A phenylalanine stood on one helix of the target with an aspartate beside it and another a turn away, setting a broad nonpolar ring against negative charge. The protein was PriL, the large subunit of DNA primase from Thermoplasma acidophilum, and the binder was a nanobody of 119 residues.

Target sequence: MILPDRKQILDRELIRRIADTTISGSGHSDGLSEYASIRKAAFAFVESAVLGDQAYSPIENAELAFIVWILAALDENIITARTIIKARDTVEKQLRLVEHYEDLEEFGSRLGIEISVFGEQIGKDHLYRIGVADFATYASRVTGSKYRLSNQIVREGYVYVDEDVMAKVLREAFVSFMFDTLDQIRKEDAIETIKSVLDDLEKIRESYRKAHNVRMIAGKGDASMFPPCMKEIIKNLESGVNVSHMGRLALASFLHKAGYSEDEIVPYFRNAPDFDENITRYQIKHISGEISGTEYTPPKCETMRSNHLCYMDDDPLCHREWMKHPLTYYEVKRRNRKIR

Starting nanobody: QLQLQESGPGLVKPSETLSLTCTVSGGSISSGGYYWGWIRQPPGKGLEWIGHIYYSGWTYYNPSLENRVTISVDTSKNQFSLKLSSVTAADTAVYYCARETYLGSFDYRGQGTLVTVSS

All structures were computed, and every statement about binding was a prediction drawn from a modelled interface, with nothing measured. Numbering ran sequentially along each chain rather than by an antibody scheme. A script chose the substitutions and applied them to the running best, initially the starting nanobody, which had no reliable placement on PriL.

The first trial changed histidine 52 to serine, threonine 59 to tyrosine and tyrosine 60 to isoleucine, and predicted affinity remained as poor as before. All three lay in CDR2, the second binding loop. The nanobody still could not be placed with confidence, leaving no contacts to interpret, and the starting design was retained.

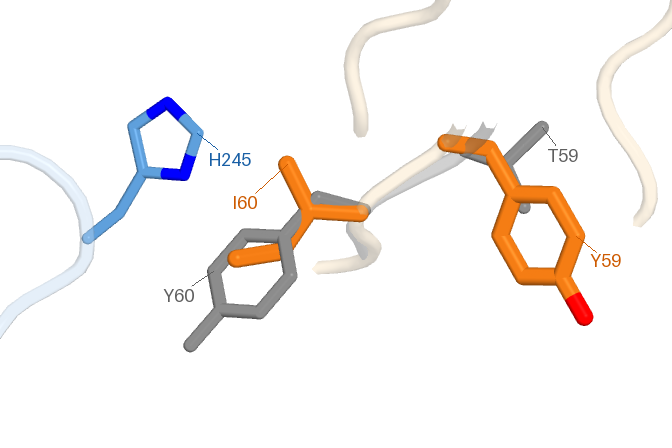
Tyrosine 60 to isoleucine and threonine 59 to tyrosine with target His245, the old binder laid onto the new pose; old side chains are gray, new ones orange and target residues blue. Throughout, dashed lines are the polar contacts of just the one model drawn; the discussion ignores those that don't recur across predictions.

Under tryptophan 58 to arginine, tyrosine 60 to arginine and serine 105 to histidine, predicted affinity moved sharply upward, and this design became the running best. A defined pose appeared. In CDR2, Arg58 formed a salt bridge with target Asp183 and hydrogen bonds to the target backbone at Asp183 and Ile185, despite the like charge of target Arg186 nearby. Binder Arg60 paired with target Asp75 and hydrogen-bonded to target Asn77. His105, in CDR3, found no lasting partner. Charge pairing was therefore the likely source of the gain, although no substitution was tested alone.

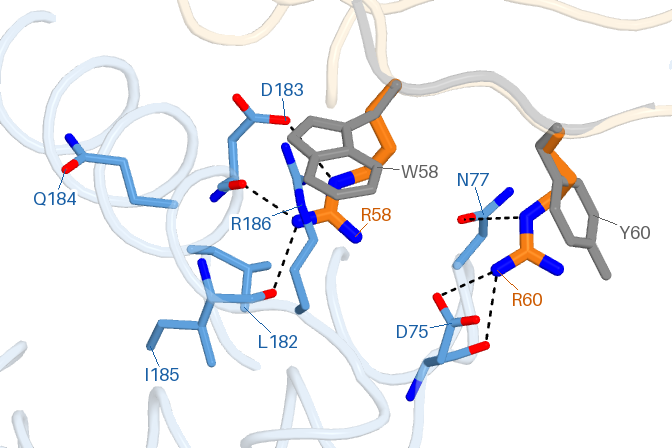
Tryptophan 58 to arginine and tyrosine 60 to arginine, with target Asp75, Asn77, Asp183, Ile185 and Arg186.

The reading on tyrosine 34 to valine, histidine 52 to threonine, tyrosine 54 to histidine and glycine 104 to aspartate was a large predicted loss in affinity. The nanobody adopted a different pose. In CDR1, Tyr34 had rested against target Arg141, a contact valine did not keep. In CDR2, Tyr54 had packed against target Phe179 and Asp183 and hydrogen-bonded to Asp180, whereas histidine retained only Phe179. Binder positions 52 and 104 made no stable contact in either form. The tyrosines' reach was plausibly what was missed, and the set was discarded.

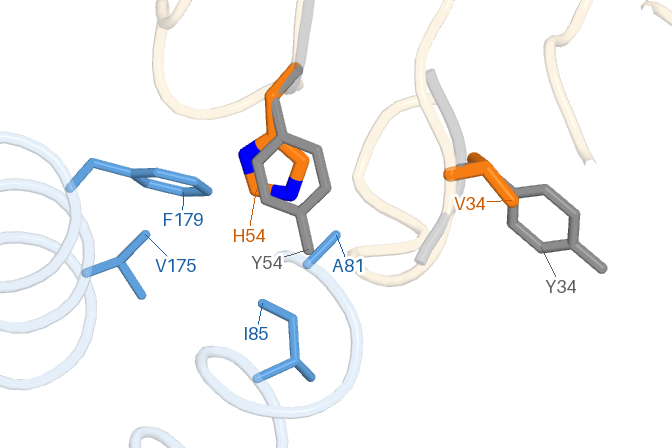
Tyrosine 54 to histidine and tyrosine 34 to valine, with target Ala81, Ile85, Val175 and Phe179.

When the binder took on tyrosine 35 to histidine, tyrosine 55 to histidine, leucine 103 to methionine, histidine 105 to tryptophan and tyrosine 108 to proline, the result was a slight improvement in predicted binding. All five were carried forward. In a shifted pose, binder Trp105 spread its large ring against target Arg248, Ala252, Phe269, Gln283 and Ile287, with a hydrogen bond to Gln283. Binder Met103 exchanged leucine's contact with target Ile85 for Ala81 and Leu249, and its backbone bonded to target Tyr296. Framework residues Ile39 and Gln41 met target Ile279 and Asn278, respectively.

There were costs, which may have kept the gain small. Binder His55 preserved the hydrogen bond to target Asp180 without tyrosine's packing, and binder Tyr54 lost its bond to that aspartate's backbone. The binder's His35 gave up a faint contact with target Phe179, while its Pro108 only grazed target Asp274.

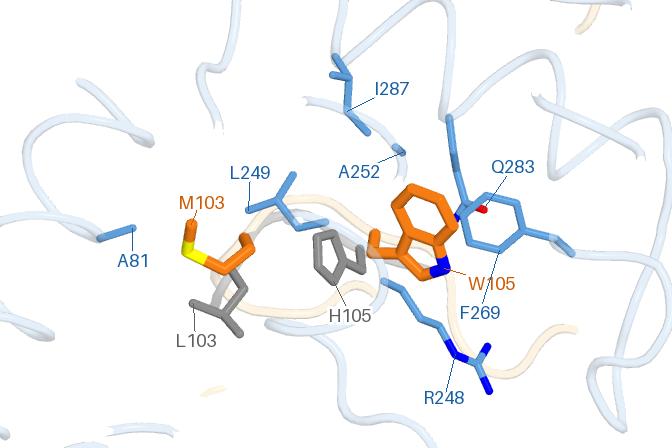
Histidine 105 to tryptophan and leucine 103 to methionine, with target Ala81, Arg248, Leu249, Ala252, Phe269, Gln283 and Ile287.

Following proline 108 to lysine, computed affinity was roughly maintained, and the running best stood. Lysine might have paired with target Asp274, but it settled on no partner. Elsewhere, binder Trp49 replaced Leu47 against target Tyr282, binder Met103 added target Ile85 and His245, and binder Asp107 lost a salt bridge to target Arg248. These changes may have offset one another.

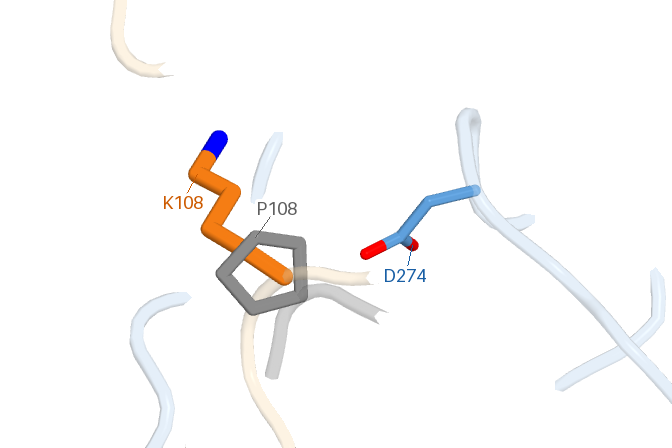
Proline 108 to lysine, with target Asp274.

Under histidine 35 to tyrosine and tryptophan 105 to tyrosine, modelled affinity moved downward, and neither was kept. Binder position 35 stayed out of steady contact. Binder Tyr105 lay against target His245, Leu249, Gln283 and Ile287, but lacked tryptophan's contacts with Arg248, Ala252 and Phe269 and its hydrogen bond to Gln283. The salt bridge from binder Asp107 also disappeared. The smaller ring seemed a poorer match for this largely nonpolar patch.

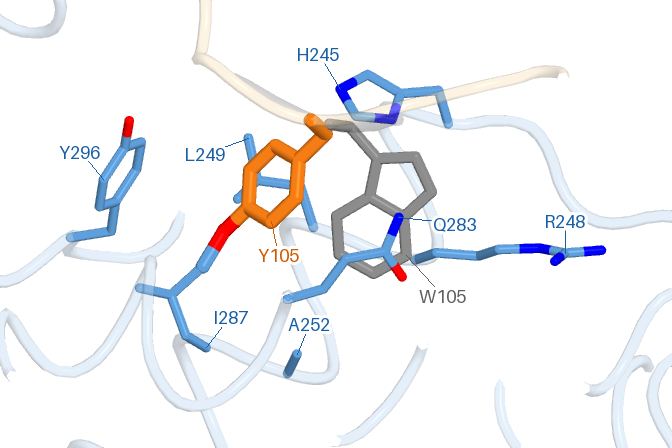
Tryptophan 105 to tyrosine, with target His245, Arg248, Leu249, Ala252, Gln283 and Ile287.

For histidine 35 to tyrosine, methionine 103 to leucine and glycine 104 to serine, the prediction was a loss in affinity. Binder Leu103 returned to target Ile85, giving up Ala81, Leu249 and the backbone bond to Tyr296. Binder Tyr35 gained target Phe179, while Ser104 engaged nothing. The pose shifted, and framework packing against target Asn278 and Ile279 fell away, suggesting that the cost extended beyond the altered loops. The running best was unchanged.

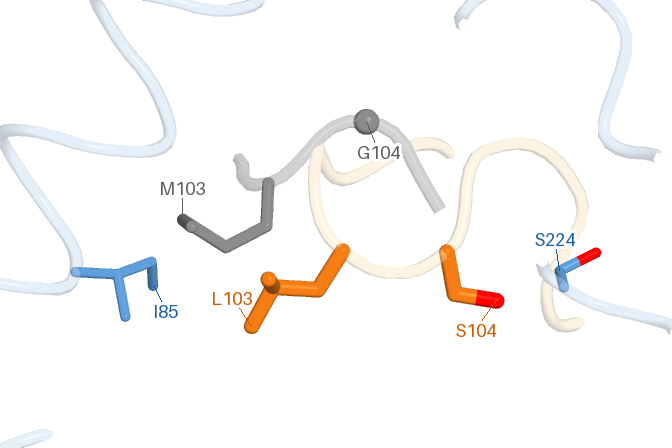
Methionine 103 to leucine and glycine 104 to serine, with target Ile85 and Ser224.

When the binder took on asparagine 62 to glutamate and methionine 103 to leucine, the result was weaker predicted binding, and the pair was dropped. Framework position 62 had no stable partner before or after. Binder Leu103 merely brushed target Ala81, Ile85 and Asn271. As the pose shifted, binder Ile39 and Gln41 lost target Ile279 and Asn278, and new contacts from binder Leu47 to target Glu232 and Val241 apparently did not compensate. Flexible, unbranched methionine may have accommodated the earlier pose more readily in this background.

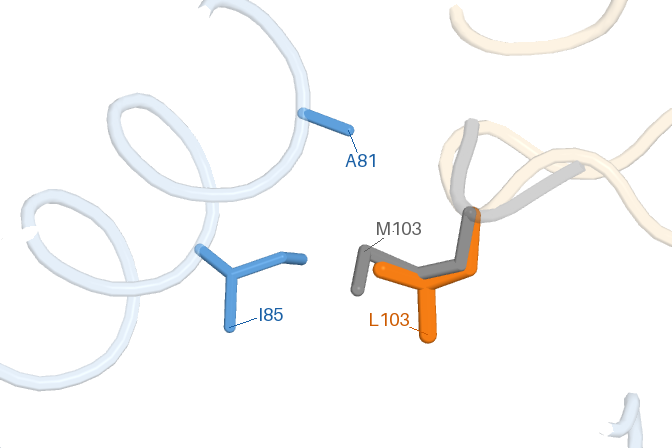
Methionine 103 to leucine, with target Ala81 and Ile85.

Predicted affinity following histidine 55 to lysine decreased greatly from that of the running best. Binder His55 had hydrogen-bonded to target Asp180; with lysine, the whole nanobody lost its defined placement. A positive charge beside an aspartate looked favorable on paper, but both histidine and the earlier tyrosine had offered their bonding group from a rigid ring, and that geometry may have mattered more. Histidine stayed.

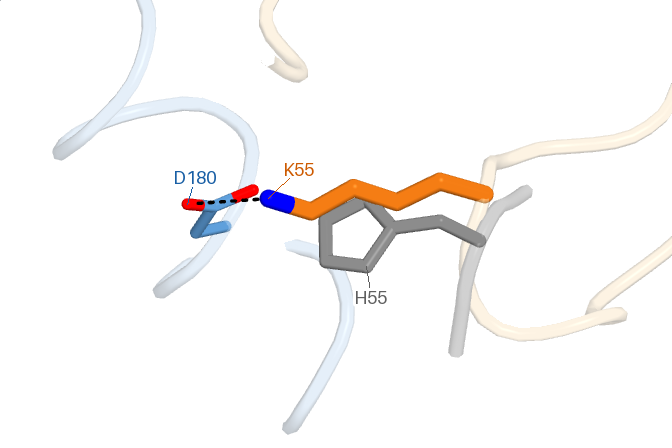
Histidine 55 to lysine, with target Asp180.

Under proline 108 to serine, computed affinity moved upward, giving a new running best. Serine made no lasting contact, losing even proline's light touch on target Asp274. Elsewhere, binder Trp49 met target Tyr282, binder Trp105 added target Leu249, and binder Tyr54 regained the backbone of target Asp180. Binder Asp107 lost its salt bridge to target Arg248 but also escaped the like charge of Asp274. A small, less constrained residue perhaps let CDR3 settle, though the lysine trial showed that removing proline was not enough.

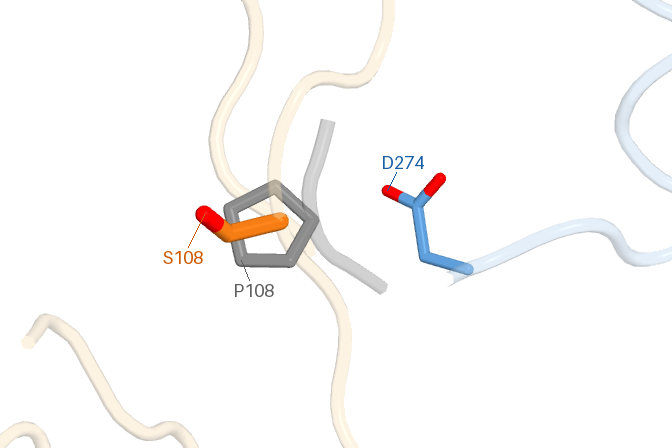
Proline 108 to serine, with target Asp274.

The reading on histidine 35 to tyrosine and threonine 101 to serine was a predicted loss in affinity, and both were set aside. In CDR3, Ser101 lay against target His245 as threonine had, and binder position 35 remained unengaged. Binder Trp105, however, lost target Leu249. Threonine's methyl group may have helped to shape the loop, but the contacts explained the result only in part.

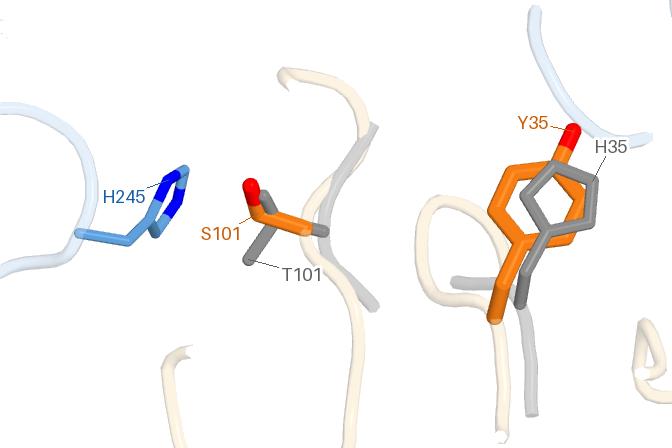
Threonine 101 to serine and histidine 35 to tyrosine, with target His245.

Giving the binder histidine 35 to tyrosine, phenylalanine 106 to tyrosine and serine 108 to lysine produced essentially no change in predicted binding. Binder Tyr106 kept phenylalanine's packing against target Tyr282 and Gln283, adding Ile279 and a bond from its own backbone to Gln283. Binder Tyr102 reached target Ala81, Tyr35 skimmed target Phe179, and Lys108 had no partner. The added contacts brought no evident advantage, and the set was not adopted.

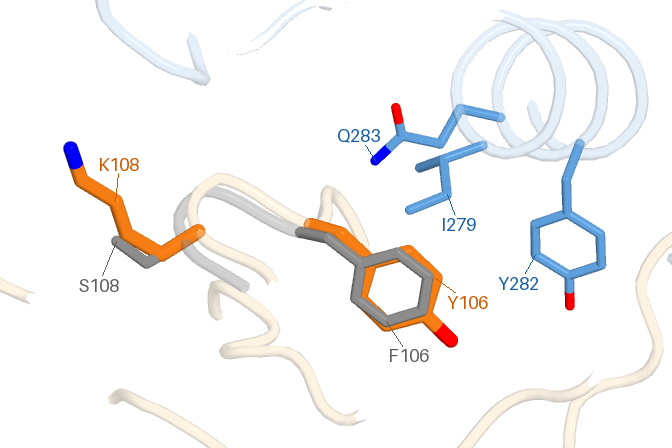
Phenylalanine 106 to tyrosine and serine 108 to lysine, with target Ile279, Tyr282 and Gln283.

Following serine 56 to asparagine, modelled affinity decreased steeply, and serine was retained. In CDR2, Ser56 had hydrogen-bonded to target Asp183, which binder Tyr54 and Arg58 also contacted. With asparagine, no dependable pose emerged. An amide can also donate hydrogen bonds, so its extra bulk or different geometry was the likely difficulty in these close quarters.

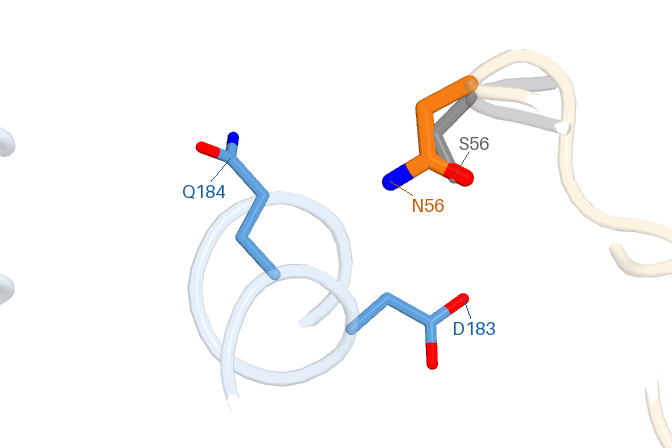
Serine 56 to asparagine, with target Asp183 and Gln184.

Under histidine 35 to tyrosine and serine 108 to lysine, expected affinity scarcely moved, and the running best stood. Binder Tyr35 lightly touched target Phe179, and Lys108 again found nothing to hold. Binder Tyr102 gained target Ala81 as binder Trp49 lost target Tyr282. The same pair had fared similarly with tyrosine at binder position 106, implying that the extra hydroxyl there had contributed little.

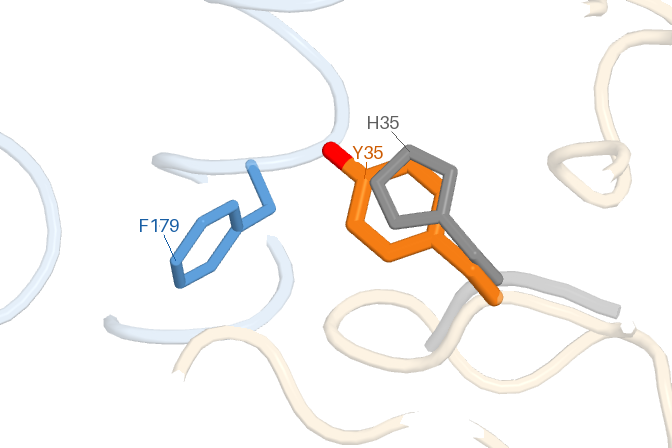
Histidine 35 to tyrosine, with target Phe179.

For histidine 35 to tyrosine, asparagine 62 to glutamate and methionine 103 to leucine, the prediction was no real difference, and none was carried forward. Binder positions 35 and 62 stayed unengaged. This time Leu103 occupied methionine's place against target Ala81 and Leu249, also packing against Ile78 and Tyr296 and bonding through its backbone to His286 and Tyr296. Neighboring binder Tyr102 traded target Ile85 and Val175 for Ala81. Leucine's earlier losses thus appeared to depend on context, possibly on the proline then at binder position 108.

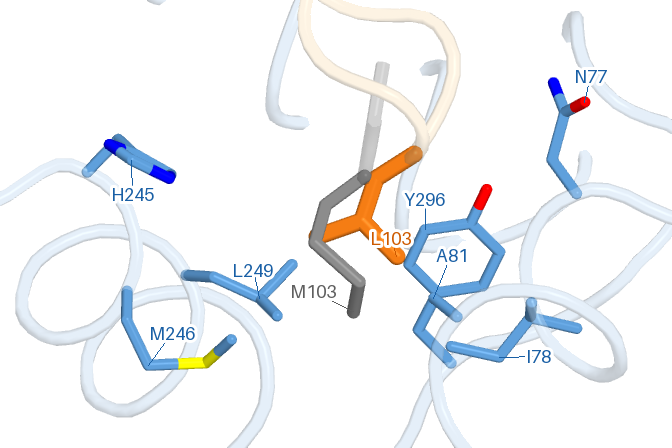
Methionine 103 to leucine, with target Ile78, Ala81, Met246, Leu249 and Tyr296.

When the binder took on phenylalanine 106 to tryptophan, the result was a slight improvement in predicted binding and a new running best. Trp106 kept target Tyr282 and Gln283, extended to Ile279 and bonded through its backbone to Gln283, while binder Tyr102 gained target Ala81. Tyrosine at position 106 had reached the same partners without a gain, so the small benefit may have come from how fully the broader indole ring covered them.

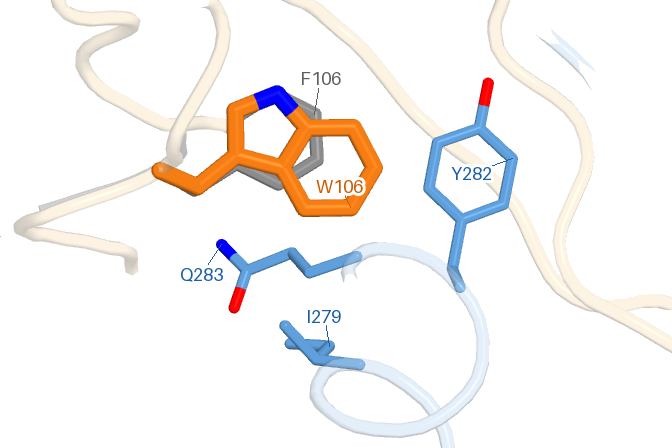
Phenylalanine 106 to tryptophan, with target Ile279, Tyr282 and Gln283.

Following methionine 103 to tryptophan and tryptophan 106 to leucine, predicted affinity fell far below that of the running best, and the pair was rejected. Binder Trp103 left methionine's site for target Ile85, Asn242 and Pro273, hydrogen-bonding to Asn242. Binder Leu106 lay against target His308, away from its former helix, and the shifted pose separated binder Gln41 and Leu47 from target Asn278. Excess bulk at position 103, lost aromatic surface at 106, or both could have been responsible.

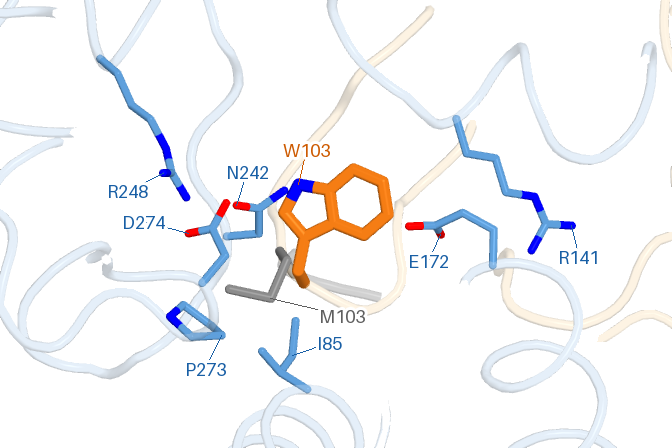
Methionine 103 to tryptophan, with target Ile85, Asn242 and Pro273 among the residues drawn.

The best design overall was the one produced by phenylalanine 106 to tryptophan. It had a confidently modelled interface and was predicted to bind far better than the starting nanobody, from which it differed by His35, His55, Arg58, Arg60, Met103, Trp105, Trp106 and Ser108.

Final sequence: QLQLQESGPGLVKPSETLSLTCTVSGGSISSGGYHWGWIRQPPGKGLEWIGHIYHSGRTRYNPSLENRVTISVDTSKNQFSLKLSSVTAADTAVYYCARETYMGWWDSRGQGTLVTVSS

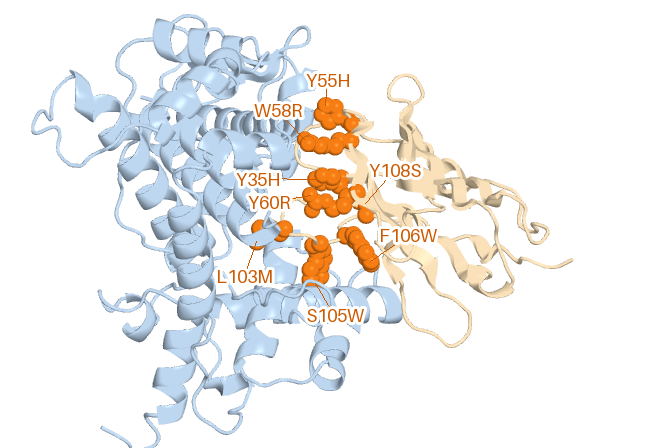
The whole final complex, with the target pale blue, the binder pale orange and the side chains that differ from the start as orange spheres.

The predictions favored a binder that met PriL's acidic residues with precisely placed hydrogen-bond donors in CDR2. That meant tyrosine at 54 against target Phe179 and Asp180, a ring-borne donor at 55 for Asp180, small serine at 56 for Asp183, and arginines at 58 and 60 for the target backbone around Asp183 and the charge of Asp75. In CDR1, Tyr34 supplied a ring for target Arg141.

In CDR3 they favored nonpolar surface of suitable size: threonine at 101 against target His245, tyrosine at 102 among target Ala81, Ile85, Val175 and Phe179, and methionine at 103 beside target Met246 and Leu249, with leucine acceptable in only one setting. Tryptophan was preferred at 105, against target Arg248, Ala252 and Phe269, and narrowly at 106, against target Ile279, Tyr282 and Gln283. Framework Ile39, Gln41 and Leu47 also lay along that helix. Binder positions 35 and 62 offered little direct contact, and 108 did better with serine than with proline. The changes to avoid, by these predictions, were above all lysine at 55 and asparagine at 56, along with combinations that removed the tyrosines at 34 and 54, shrank 101 or 105, or enlarged 103 while taking the ring from 106.